Target: carbohydrate binding module xylan-binding domain-containing protein, MPFAIVAFDDTQKSVTGTTETEIKYTRFANTVIKWTQMMIVATLWVSGGTGYLKIYIDSETSPRLQFSTTLTSETRFQDTFSIGDLSAGIHTVRVKLVNSGSYVTYNKLLEVYVR
Binder, the first parent: SKEDAIIIYLALQILQERDKKELKKLLEIFREFVEKNAGKIDKDSLEYYVKVAEEVYQELEKEEEEQ

This is the structural model for those sequences.
């Protein structure tokens, strides 16, 4: 079953340190078609430590998906997670970065798909 | 067609925009684009993205009424 795109954003964003910071945001509609899965494609790299990119739906406090890396060159990640539990209506995807230490975590590519 | 690609681009900008003034401008641009170009756009794509934009517009109106 094909995915529908709901976000494309290749602006480079970065966060220094251990405080989770929202760097990207999009809406998606769960009323035209009832979606069951979301796929995230993102690039991630660090200046040091372990960097994390975390995906949150709406105001949830636990990420539905996260990627991590210690690599210092732009690295591509892709994975899916369930959204079949979401109510009808407009929802939001919030993307946050954080590092394990006093290092920079970078994101450039973000693609968000649903099916 | 290039109109098929443009409607997707406009919808993505609408979905990402957080500033209410800019969102209103994007929704108007989207509406005008659809009015001029509907015949050049795949019917299923057109129907989907028009409904998406309408949903965003309705959410924006609700937020303004609650102010």
């Amino acid at each position: 079953m094909p995915f529908a795109i709901v976000a494309f954003d290749d602006t480079q964003k970065s966060v220094t340190g251990t405080t989770e910071t929202e760097i990207k945001y999009t809406r998606f509609a769960n009323t035209v078609i009832k979606w069951t899965q979301m796929m995230i494609v993102a690039t991630l790299w660090v200046s040091g430590g372990t960097g994390y990119l975390k995906i949150y739906i709406d105001s949830e406090t636990s990420p539905r998906l996260q990627f991590s890396t210690t690599l210092t060159s732009e690295t591509r990640f892709q994975d899916t997670f369930s959204i079949g539990d979401l109510s009808a209506g407009i929802h939001t995807v919030r993307v946050k970065l954080v590092n394990s230490g006093s290092y920079v975590t970078y994101n450039k590519l973000l693609e968000v798909y649903v099916r | 067609s290039k109109e098929d690609a443009i409607i997707i681009y406009l919808a993505l900008q609408i979905l990402q925009e957080r500033d209410k003034k800019e969102l209103k401008k994007l929704l108007e641009i989207f509406r005008e684009f659809v009015e001029k170009n509907a015949g050049k756009i795949d019917k299923d794509s057109l129907e989907y993205y028009v409904k998406v934009a309408e949903e965003v517009y309705q959410e924006l109106e609700k937020e303004e009424e609650e102010q």

All structures and binding effects here are computed, not measured, and the predictions may be mistaken.

## Variant 1: positions 17, 18 and 59

Problem: In the parent, Glu17 and Arg18 sit in the loop after helix 1, and Glu59 sits on helix 3. The backbone of Glu17 hydrogen-bonds to the target's Arg27. Arg18 forms a salt bridge with the target's Glu22 and rests on its Tyr25, though the target's Arg94, of like charge, is close. Glu59 lies against the target's Ile90. Characterise the effect of glutamate 17 to leucine, arginine 18 to asparagine and glutamate 59 to lysine on binding to the target.

Solution: Binding is predicted to suffer, so the parent stays. The model no longer places the binder with confidence, so no new contacts can be read. Asparagine carries no charge to pair with Glu22, which may contribute, but three changes came together and the blame can't be divided.

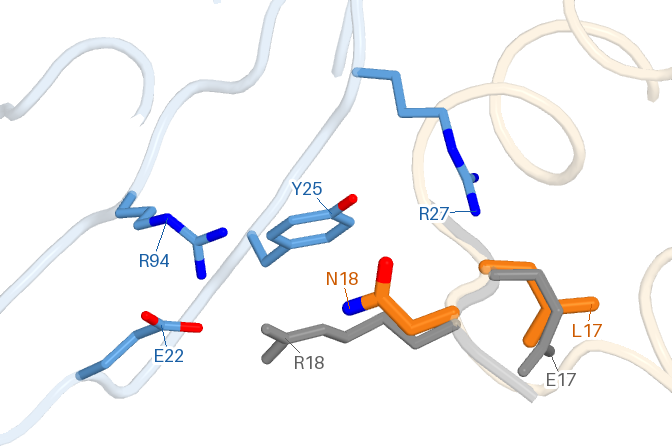
Binder changes arginine 18 to asparagine and glutamate 17 to leucine, laid onto the earlier pose, with old side chains gray, new ones orange and the target's Glu22, Tyr25, Arg27 and Arg94 blue. Throughout, dashed lines are the polar contacts of just the one model drawn; the text goes by what most predictions agree on, which may be fewer bonds.

## Variant 2: position 17

Problem: Now one of those changes is made alone in the same parent. Glu17 offers its backbone to the target's Arg27. Can you tell me, please, whether binding to the target gets worse or better with the glutamate 17 to leucine variant?

Solution: Worse, most likely, and the parent is kept. Again there is no reliable placement to inspect. The recorded bond uses the backbone, which leucine also has, so the contacts alone don't explain the loss. One possibility is that a negative charge near the target's positive Arg27 is useful.

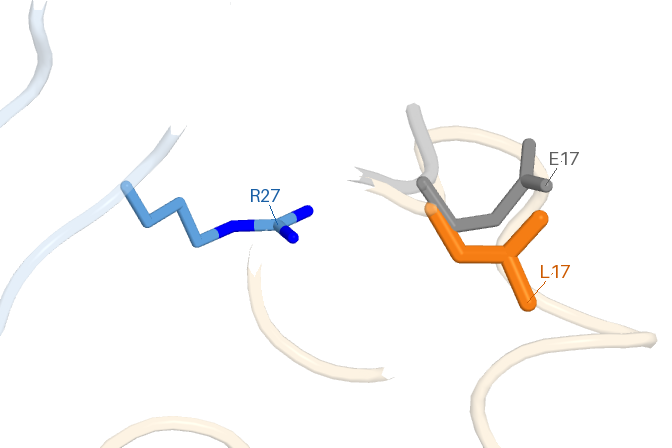
Binder change glutamate 17 to leucine, with the target's Arg27.

## Variant 3: position 12

Problem: Leu12, on helix 1, packs against Val6 and Ala7 on one of the target's strands. Might the leucine 12 to glycine variant be expected to bind the target more poorly?

Solution: Yes, poorer binding is expected, and the parent carries on. The model gives no trustworthy pose. Glycine has no side chain to cover the nonpolar Val6 and Ala7, which probably accounts for the loss.

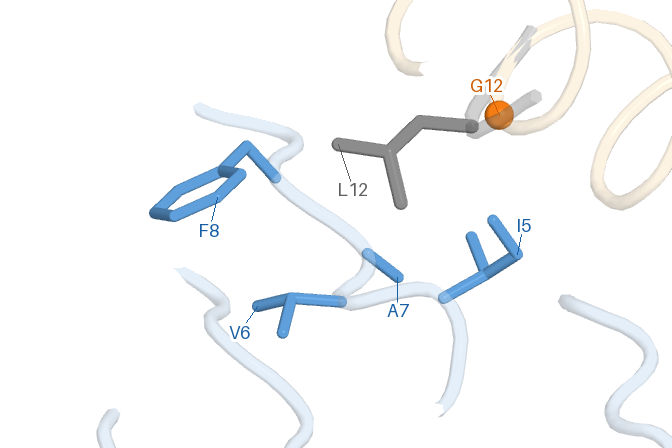
Binder change leucine 12 to glycine, with the target's Ile5, Val6, Ala7 and Phe8.

## Variant 4: position 18

Problem: Arg18 in the loop pairs with the target's Glu22 and lies on its Tyr25, with the target's Arg94 nearby. If it isn't too much trouble, could you let me know whether arginine 18 to glutamate is likely to hurt the interaction with the target?

Solution: Yes, the prediction is that it hurts, and the parent remains. The binder's placement becomes uncertain. The likely reason is charge: glutamate would face the target's Glu22 with a like charge where arginine had an opposite one. Any attraction to Arg94 doesn't appear to make up for that.

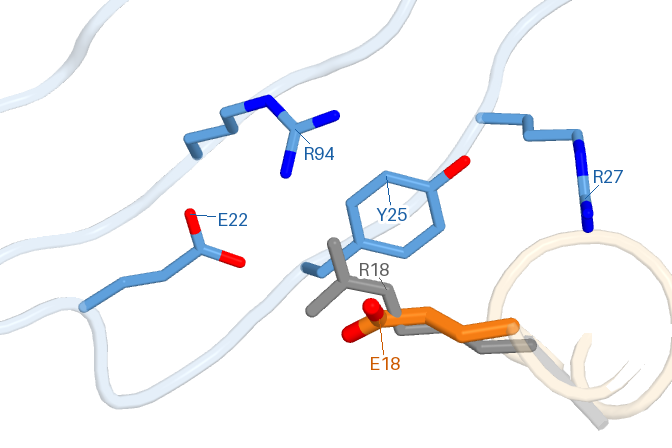
Binder change arginine 18 to glutamate, with the target's Glu22, Tyr25, Arg27 and Arg94.

## Variant 5: position 55

Problem: Glu55, on helix 3, hydrogen-bonds to the target's Thr31 and packs on its Ile90. So if I introduce glutamate 55 to alanine, does binding go down?

Solution: No, it is predicted to go up, and this variant becomes the parent. Ala55 gives up the bond to Thr31 but still rests on Ile90, while the binder's Val52 now packs on the target's Ala29. A small nonpolar residue probably suits this nonpolar patch better than a charged one.

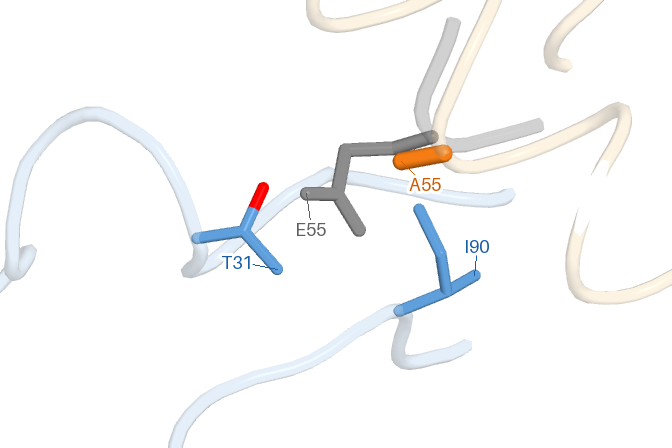
Binder change glutamate 55 to alanine, with the target's Thr31 and Ile90.

## Variant 6: positions 48 and 52

Problem: Both residues are on helix 3. In the new parent, Tyr48 packs on the target's Val32 and Val52 on its Ala29. Characterise the effect of tyrosine 48 to phenylalanine with valine 52 to serine on binding to the target.

Solution: Binding is predicted to improve, and the pair is carried forward. Phe48 now packs on the target's Ala4, Val6 and Trp35, while Ser52 only grazes Ala29. Elsewhere, the binder's Leu12 reaches Ile5 and Ala7, and the side chain of Tyr49 hydrogen-bonds to the backbone of Ile5. A ring without a hydroxyl plausibly suits these nonpolar neighbours, though neither change was tested alone.

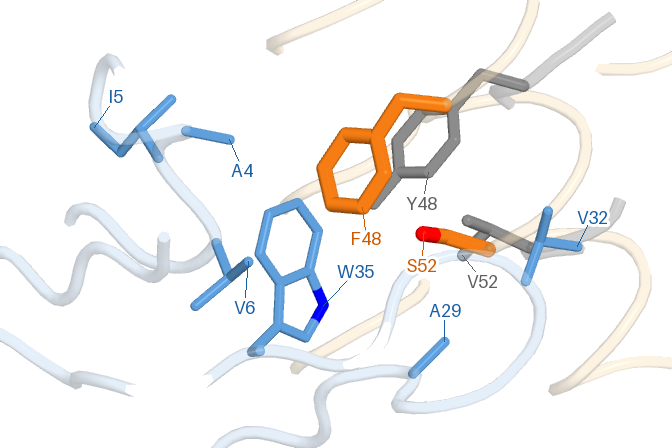
Binder changes tyrosine 48 to phenylalanine and valine 52 to serine, with the target's Ala4, Ile5, Val6, Ala29, Val32 and Trp35.

## Variant 7: positions 23 and 55

Problem: Leu23, on helix 2, makes only slight contact with the target's Arg27. Ala55, on helix 3, packs on its Ile90. Can you tell me, please, whether binding to the target gets worse or better with the leucine 23 to tyrosine and alanine 55 to tryptophan variant?

Solution: Much worse, most likely, so the parent holds its place. The model finds no dependable arrangement. Both new side chains are much larger than the old ones, and bulk may be the trouble, but the two effects can't be separated.

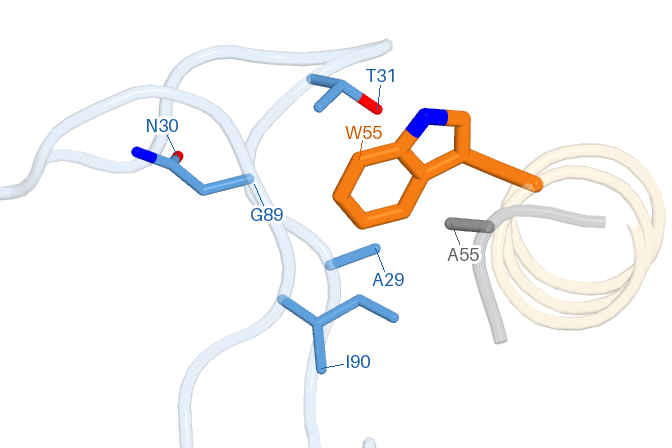
Binder change alanine 55 to tryptophan, with the target's Ala29, Asn30, Thr31, Gly89 and Ile90.

## Variant 8: position 59

Problem: Glu59 lies towards the end of helix 3, against the target's Ile90. Might the glutamate 59 to glutamine variant be expected to bind the target more poorly?

Solution: No; binding should be similar, and the parent is retained. Gln59 keeps the packing on Ile90. The two side chains are nearly the same size, so the negative charge itself seems to matter little here.

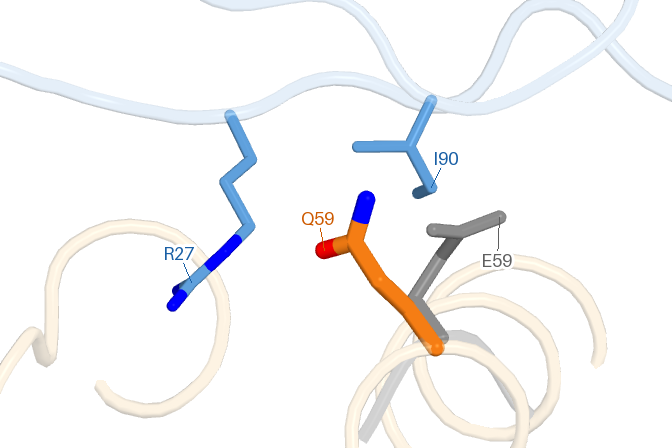
Binder change glutamate 59 to glutamine, with the target's Arg27 and Ile90.

## Variant 9: positions 16 and 49

Problem: Gln16, on helix 1, lightly touches the target's Asp9, Tyr25, Thr26 and Arg27. Tyr49, on helix 3, hydrogen-bonds through its side chain to the backbone of the target's Ile5. If it isn't too much trouble, could you let me know whether glutamine 16 to alanine with tyrosine 49 to tryptophan is likely to hurt the interaction with the target?

Solution: Yes, it is predicted to hurt it badly, and the parent stands. The binder shifts on the target. Trp49 packs on Ile5 without the hydrogen bond, and Ala16 keeps only faint contact with Tyr25 and Thr26. Binder residues Leu12, Leu15 and Phe48 each lose a contact too. Losing the tyrosine's bond may be part of the cause, but the changes are confounded.

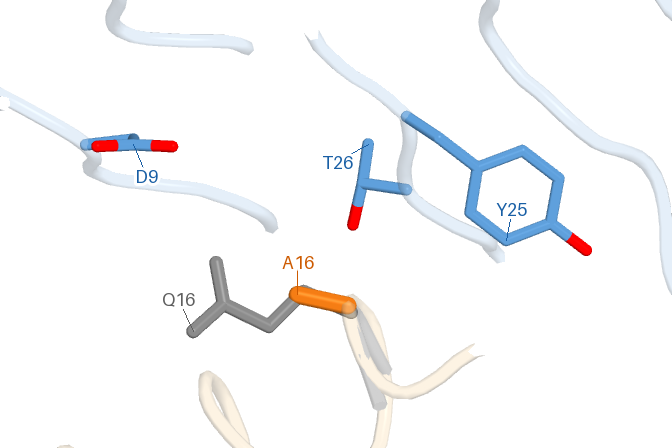
Binder change glutamine 16 to alanine, with the target's Asp9, Tyr25 and Thr26.

## Variant 10: positions 6, 25 and 28

Problem: Ile6 on helix 1, and Lys25 and Glu28 on helix 2, have no steady contact with the target. So if I introduce isoleucine 6 to arginine, lysine 25 to arginine and glutamate 28 to lysine, does binding go down?

Solution: No, the prediction is that it goes up, and this becomes the parent. None of the new residues touches the target either. Instead, the binder's Gln16 now packs on the target's Ala7 and Thr26, and its side chain hydrogen-bonds to the backbone of Phe8. How distant changes bring this about isn't clear from the contacts.

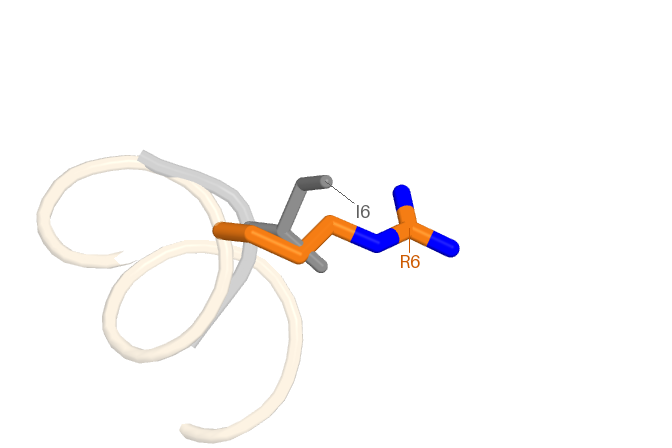
Binder change isoleucine 6 to arginine, with no target residue close enough to be drawn.

## Variant 11: positions 17, 49 and 59

Problem: In this parent, the backbone of Glu17 bonds to the target's Arg27, the side chain of Tyr49 bonds to the backbone of Ile5, and Glu59 packs on Ile90. Characterise the effect of glutamate 17 to lysine, tyrosine 49 to phenylalanine and glutamate 59 to arginine on binding to the target.

Solution: Binding is predicted to suffer severely, and the parent is unchanged. No firm pose emerges. Phenylalanine lacks the hydroxyl needed for the bond to Ile5, and Lys17 would put a positive charge near Arg27; either could contribute, but neither is isolated.

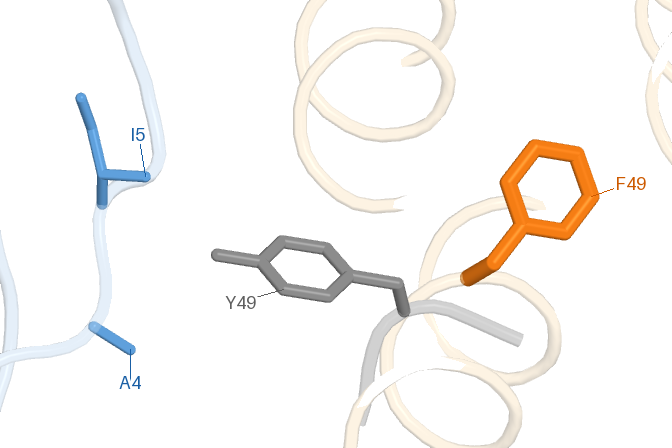
Binder change tyrosine 49 to phenylalanine, laid onto the earlier pose, with the target's Ala4 and Ile5.

## Variant 12: position 7

Problem: Ile7, on helix 1, has no steady contact with the target. Can you tell me, please, whether binding to the target gets worse or better with the isoleucine 7 to leucine variant?

Solution: Most likely neither, by this prediction, and the parent is kept. Leu7 makes no steady contact either. The swap exchanges one nonpolar side chain for another of equal size, away from the interface.

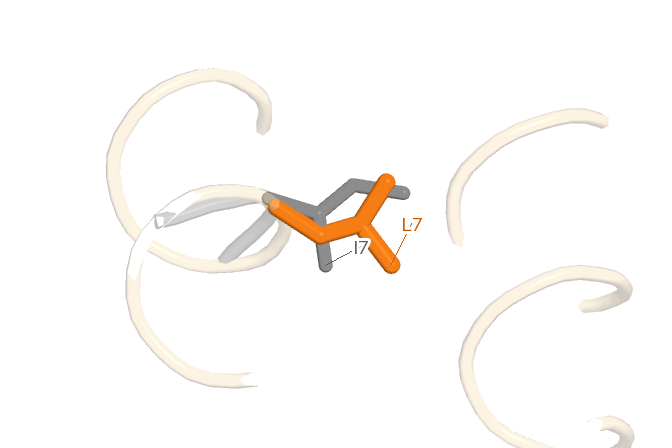
Binder change isoleucine 7 to leucine, with no target residue close enough to be drawn.

## Variant 13: positions 48, 55 and 65

Problem: All three residues are on helix 3. Phe48 packs on the target's Ala4, Val6 and Trp35, Ala55 brushes Ala29 and Ile90, and Glu65 has no steady contact. Might the phenylalanine 48 to tyrosine, alanine 55 to glutamate and glutamate 65 to alanine variant be expected to bind the target more poorly?

Solution: Yes, far poorer binding is expected, and the parent persists. Tyr48 gains a hydrogen bond to the backbone of the target's Ala29, and Glu55 gains one to Thr31. Yet the binder's Leu12 and Gln16 lose their packing on Ala7, and Leu15 its packing on Val6. The added polar bonds probably don't repay the lost nonpolar contact.

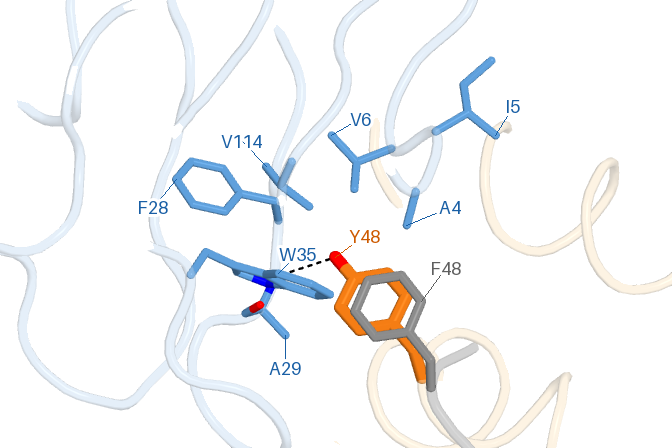
Binder change phenylalanine 48 to tyrosine, with the target's Ala4, Ile5, Val6, Phe28, Ala29, Trp35 and Val114.

## Variant 14: position 26

Problem: Leu26, on helix 2, has no steady contact with the target. If it isn't too much trouble, could you let me know whether leucine 26 to lysine is likely to hurt the interaction with the target?

Solution: No, the interaction is predicted to stay about the same, and the parent continues. Lys26 doesn't meet the target either, so a change from nonpolar to charged has little to act on directly.

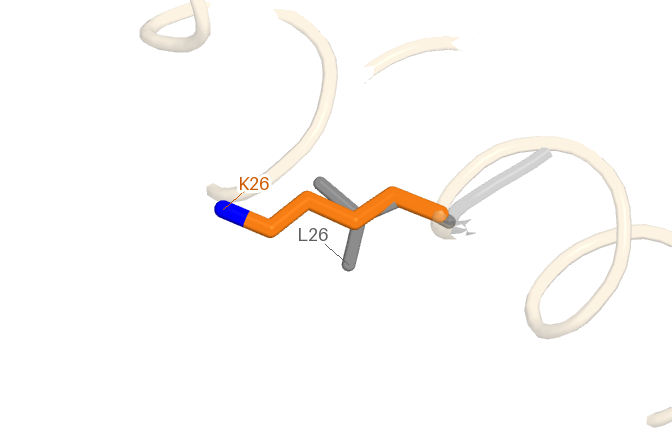
Binder change leucine 26 to lysine, with no target residue close enough to be drawn.

## Variant 15: positions 15 and 59

Problem: Leu15, on helix 1, packs on the target's Val6 and Arg27, and its backbone hydrogen-bonds to Arg27. Glu59, on helix 3, packs on Ile90. So if I introduce leucine 15 to phenylalanine and glutamate 59 to histidine, does binding go down?

Solution: Yes, it is predicted to drop, and the parent is retained. Phe15 keeps the backbone bonds and Val6 but no longer packs on Arg27; His59 still covers Ile90. The binder's Gln16 loses Ala7, Phe8 and Thr26. The larger ring at 15 may disturb its neighbour, though the paired change leaves doubt.

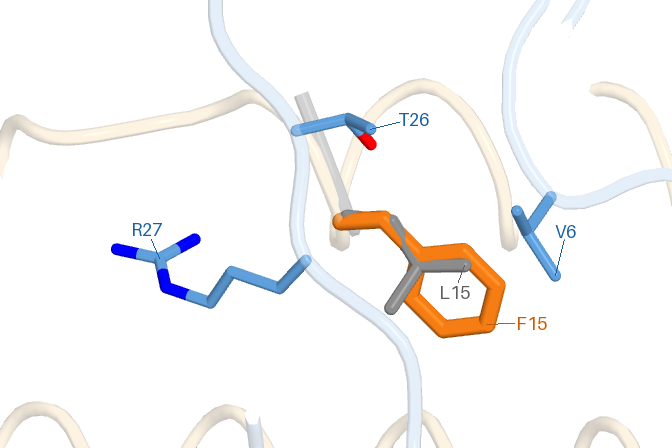
Binder change leucine 15 to phenylalanine, with the target's Val6, Thr26 and Arg27.

## Variant 16: positions 48, 51 and 56

Problem: On helix 3, Phe48 packs on the target's Ala4, Val6 and Trp35, Lys51 on Val32, and Val56 on Arg27 and Ile90. Characterise the effect of phenylalanine 48 to valine, lysine 51 to methionine and valine 56 to leucine on binding to the target.

Solution: Binding is predicted to suffer, and the parent stays. Val48 reaches only Trp35, Met51 keeps Val32, and Leu56 keeps Arg27 but loses Ile90. The binder's Leu12 lets go of Ile5, and Gln16 of Ala7 and Phe8. Valine is probably too small to replace the aromatic ring, but the other changes may share the blame.

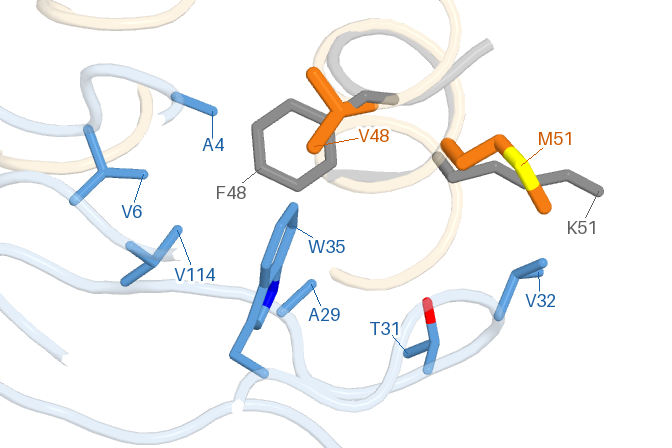
Binder changes phenylalanine 48 to valine and lysine 51 to methionine, with the target's Ala4, Val6, Ala29, Thr31, Val32, Trp35 and Val114.

## Variant 17: position 15

Problem: Leu15 is changed alone this time. Its side chain packs on the target's Val6 and Arg27, and its backbone bonds to Arg27. Can you tell me, please, whether binding to the target gets worse or better with the leucine 15 to alanine variant?

Solution: Much worse, most likely, and the parent is kept. Ala15 retains the backbone bonds but loses the packing, and the binder's Gln16 again loses Ala7, Phe8 and Thr26. Alanine is probably too short to fill leucine's place, and the backbone bonds alone don't seem to be enough.

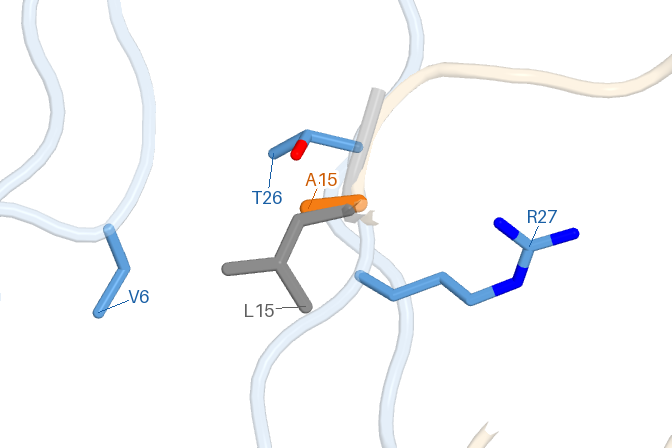
Binder change leucine 15 to alanine, with the target's Val6, Thr26 and Arg27.

## Variant 18: positions 23 and 59

Problem: Leu23, on helix 2, barely meets the target's Arg27, and Glu59, on helix 3, packs on Ile90. Might the leucine 23 to tryptophan and glutamate 59 to glycine variant be expected to bind the target more poorly?

Solution: Yes, much poorer binding is expected, and the parent is not replaced. The pose can't be trusted. Glycine offers no side chain to cover Ile90, and tryptophan is far bulkier than leucine; which matters more is unknown.

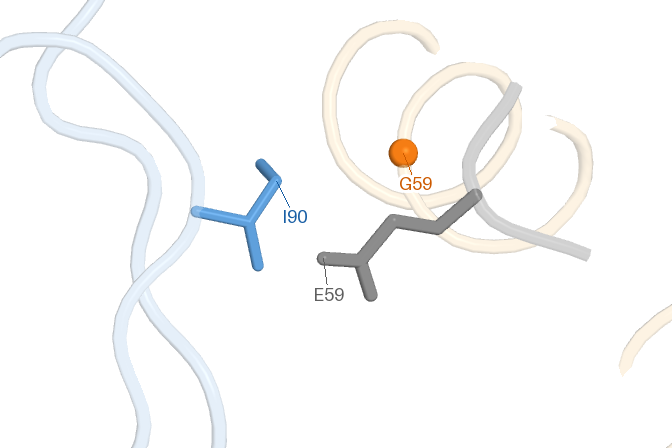
Binder change glutamate 59 to glycine, with the target's Ile90.

## What this target wants

The best design overall is variant 10, predicted to bind far better than the first parent: SKEDARIIYLALQILQERDKKELKRLLKIFREFVEKNAGKIDKDSLEFYVKSAEAVYQELEKEEEEQ

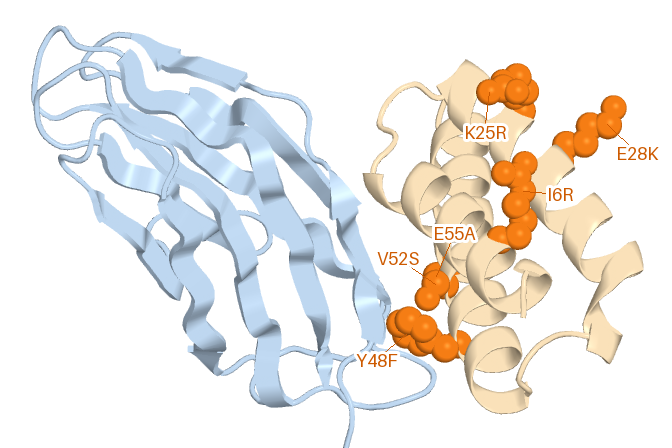
The whole final complex, with the target pale blue, the binder pale orange and the side chains that differ from the start shown as orange spheres.

The predictions favor a nonpolar core facing the target's strand from Ala4 to Ala7. Leucine is best kept at 12 and 15: glycine at 12 and alanine at 15 each fail alone. At 48, phenylalanine looks better than tyrosine or valine, though every test there included other changes. Position 55 favors small, uncharged alanine over glutamate, and tryptophan did badly there in company.

Around this core, the predictions favor a few polar contacts. Arginine at 18 should stay opposite the target's Glu22, and a negative charge there is best avoided. Glutamate at 17 is worth keeping, although its recorded bond comes from the backbone. Tyrosine at 49 and glutamine at 16 appear useful for their side-chain bonds to the target's backbone, but their replacements were never tested alone.

At 59, glutamate and glutamine serve about equally well beside Ile90; the other choices came only in combinations that lost. Large aromatic residues at 23 are a risk on the same uncertain footing. Away from the target, positions 7 and 26 tolerate the changes tried, while the gain from 6, 25 and 28 together shows that residues without contacts can still matter in the model.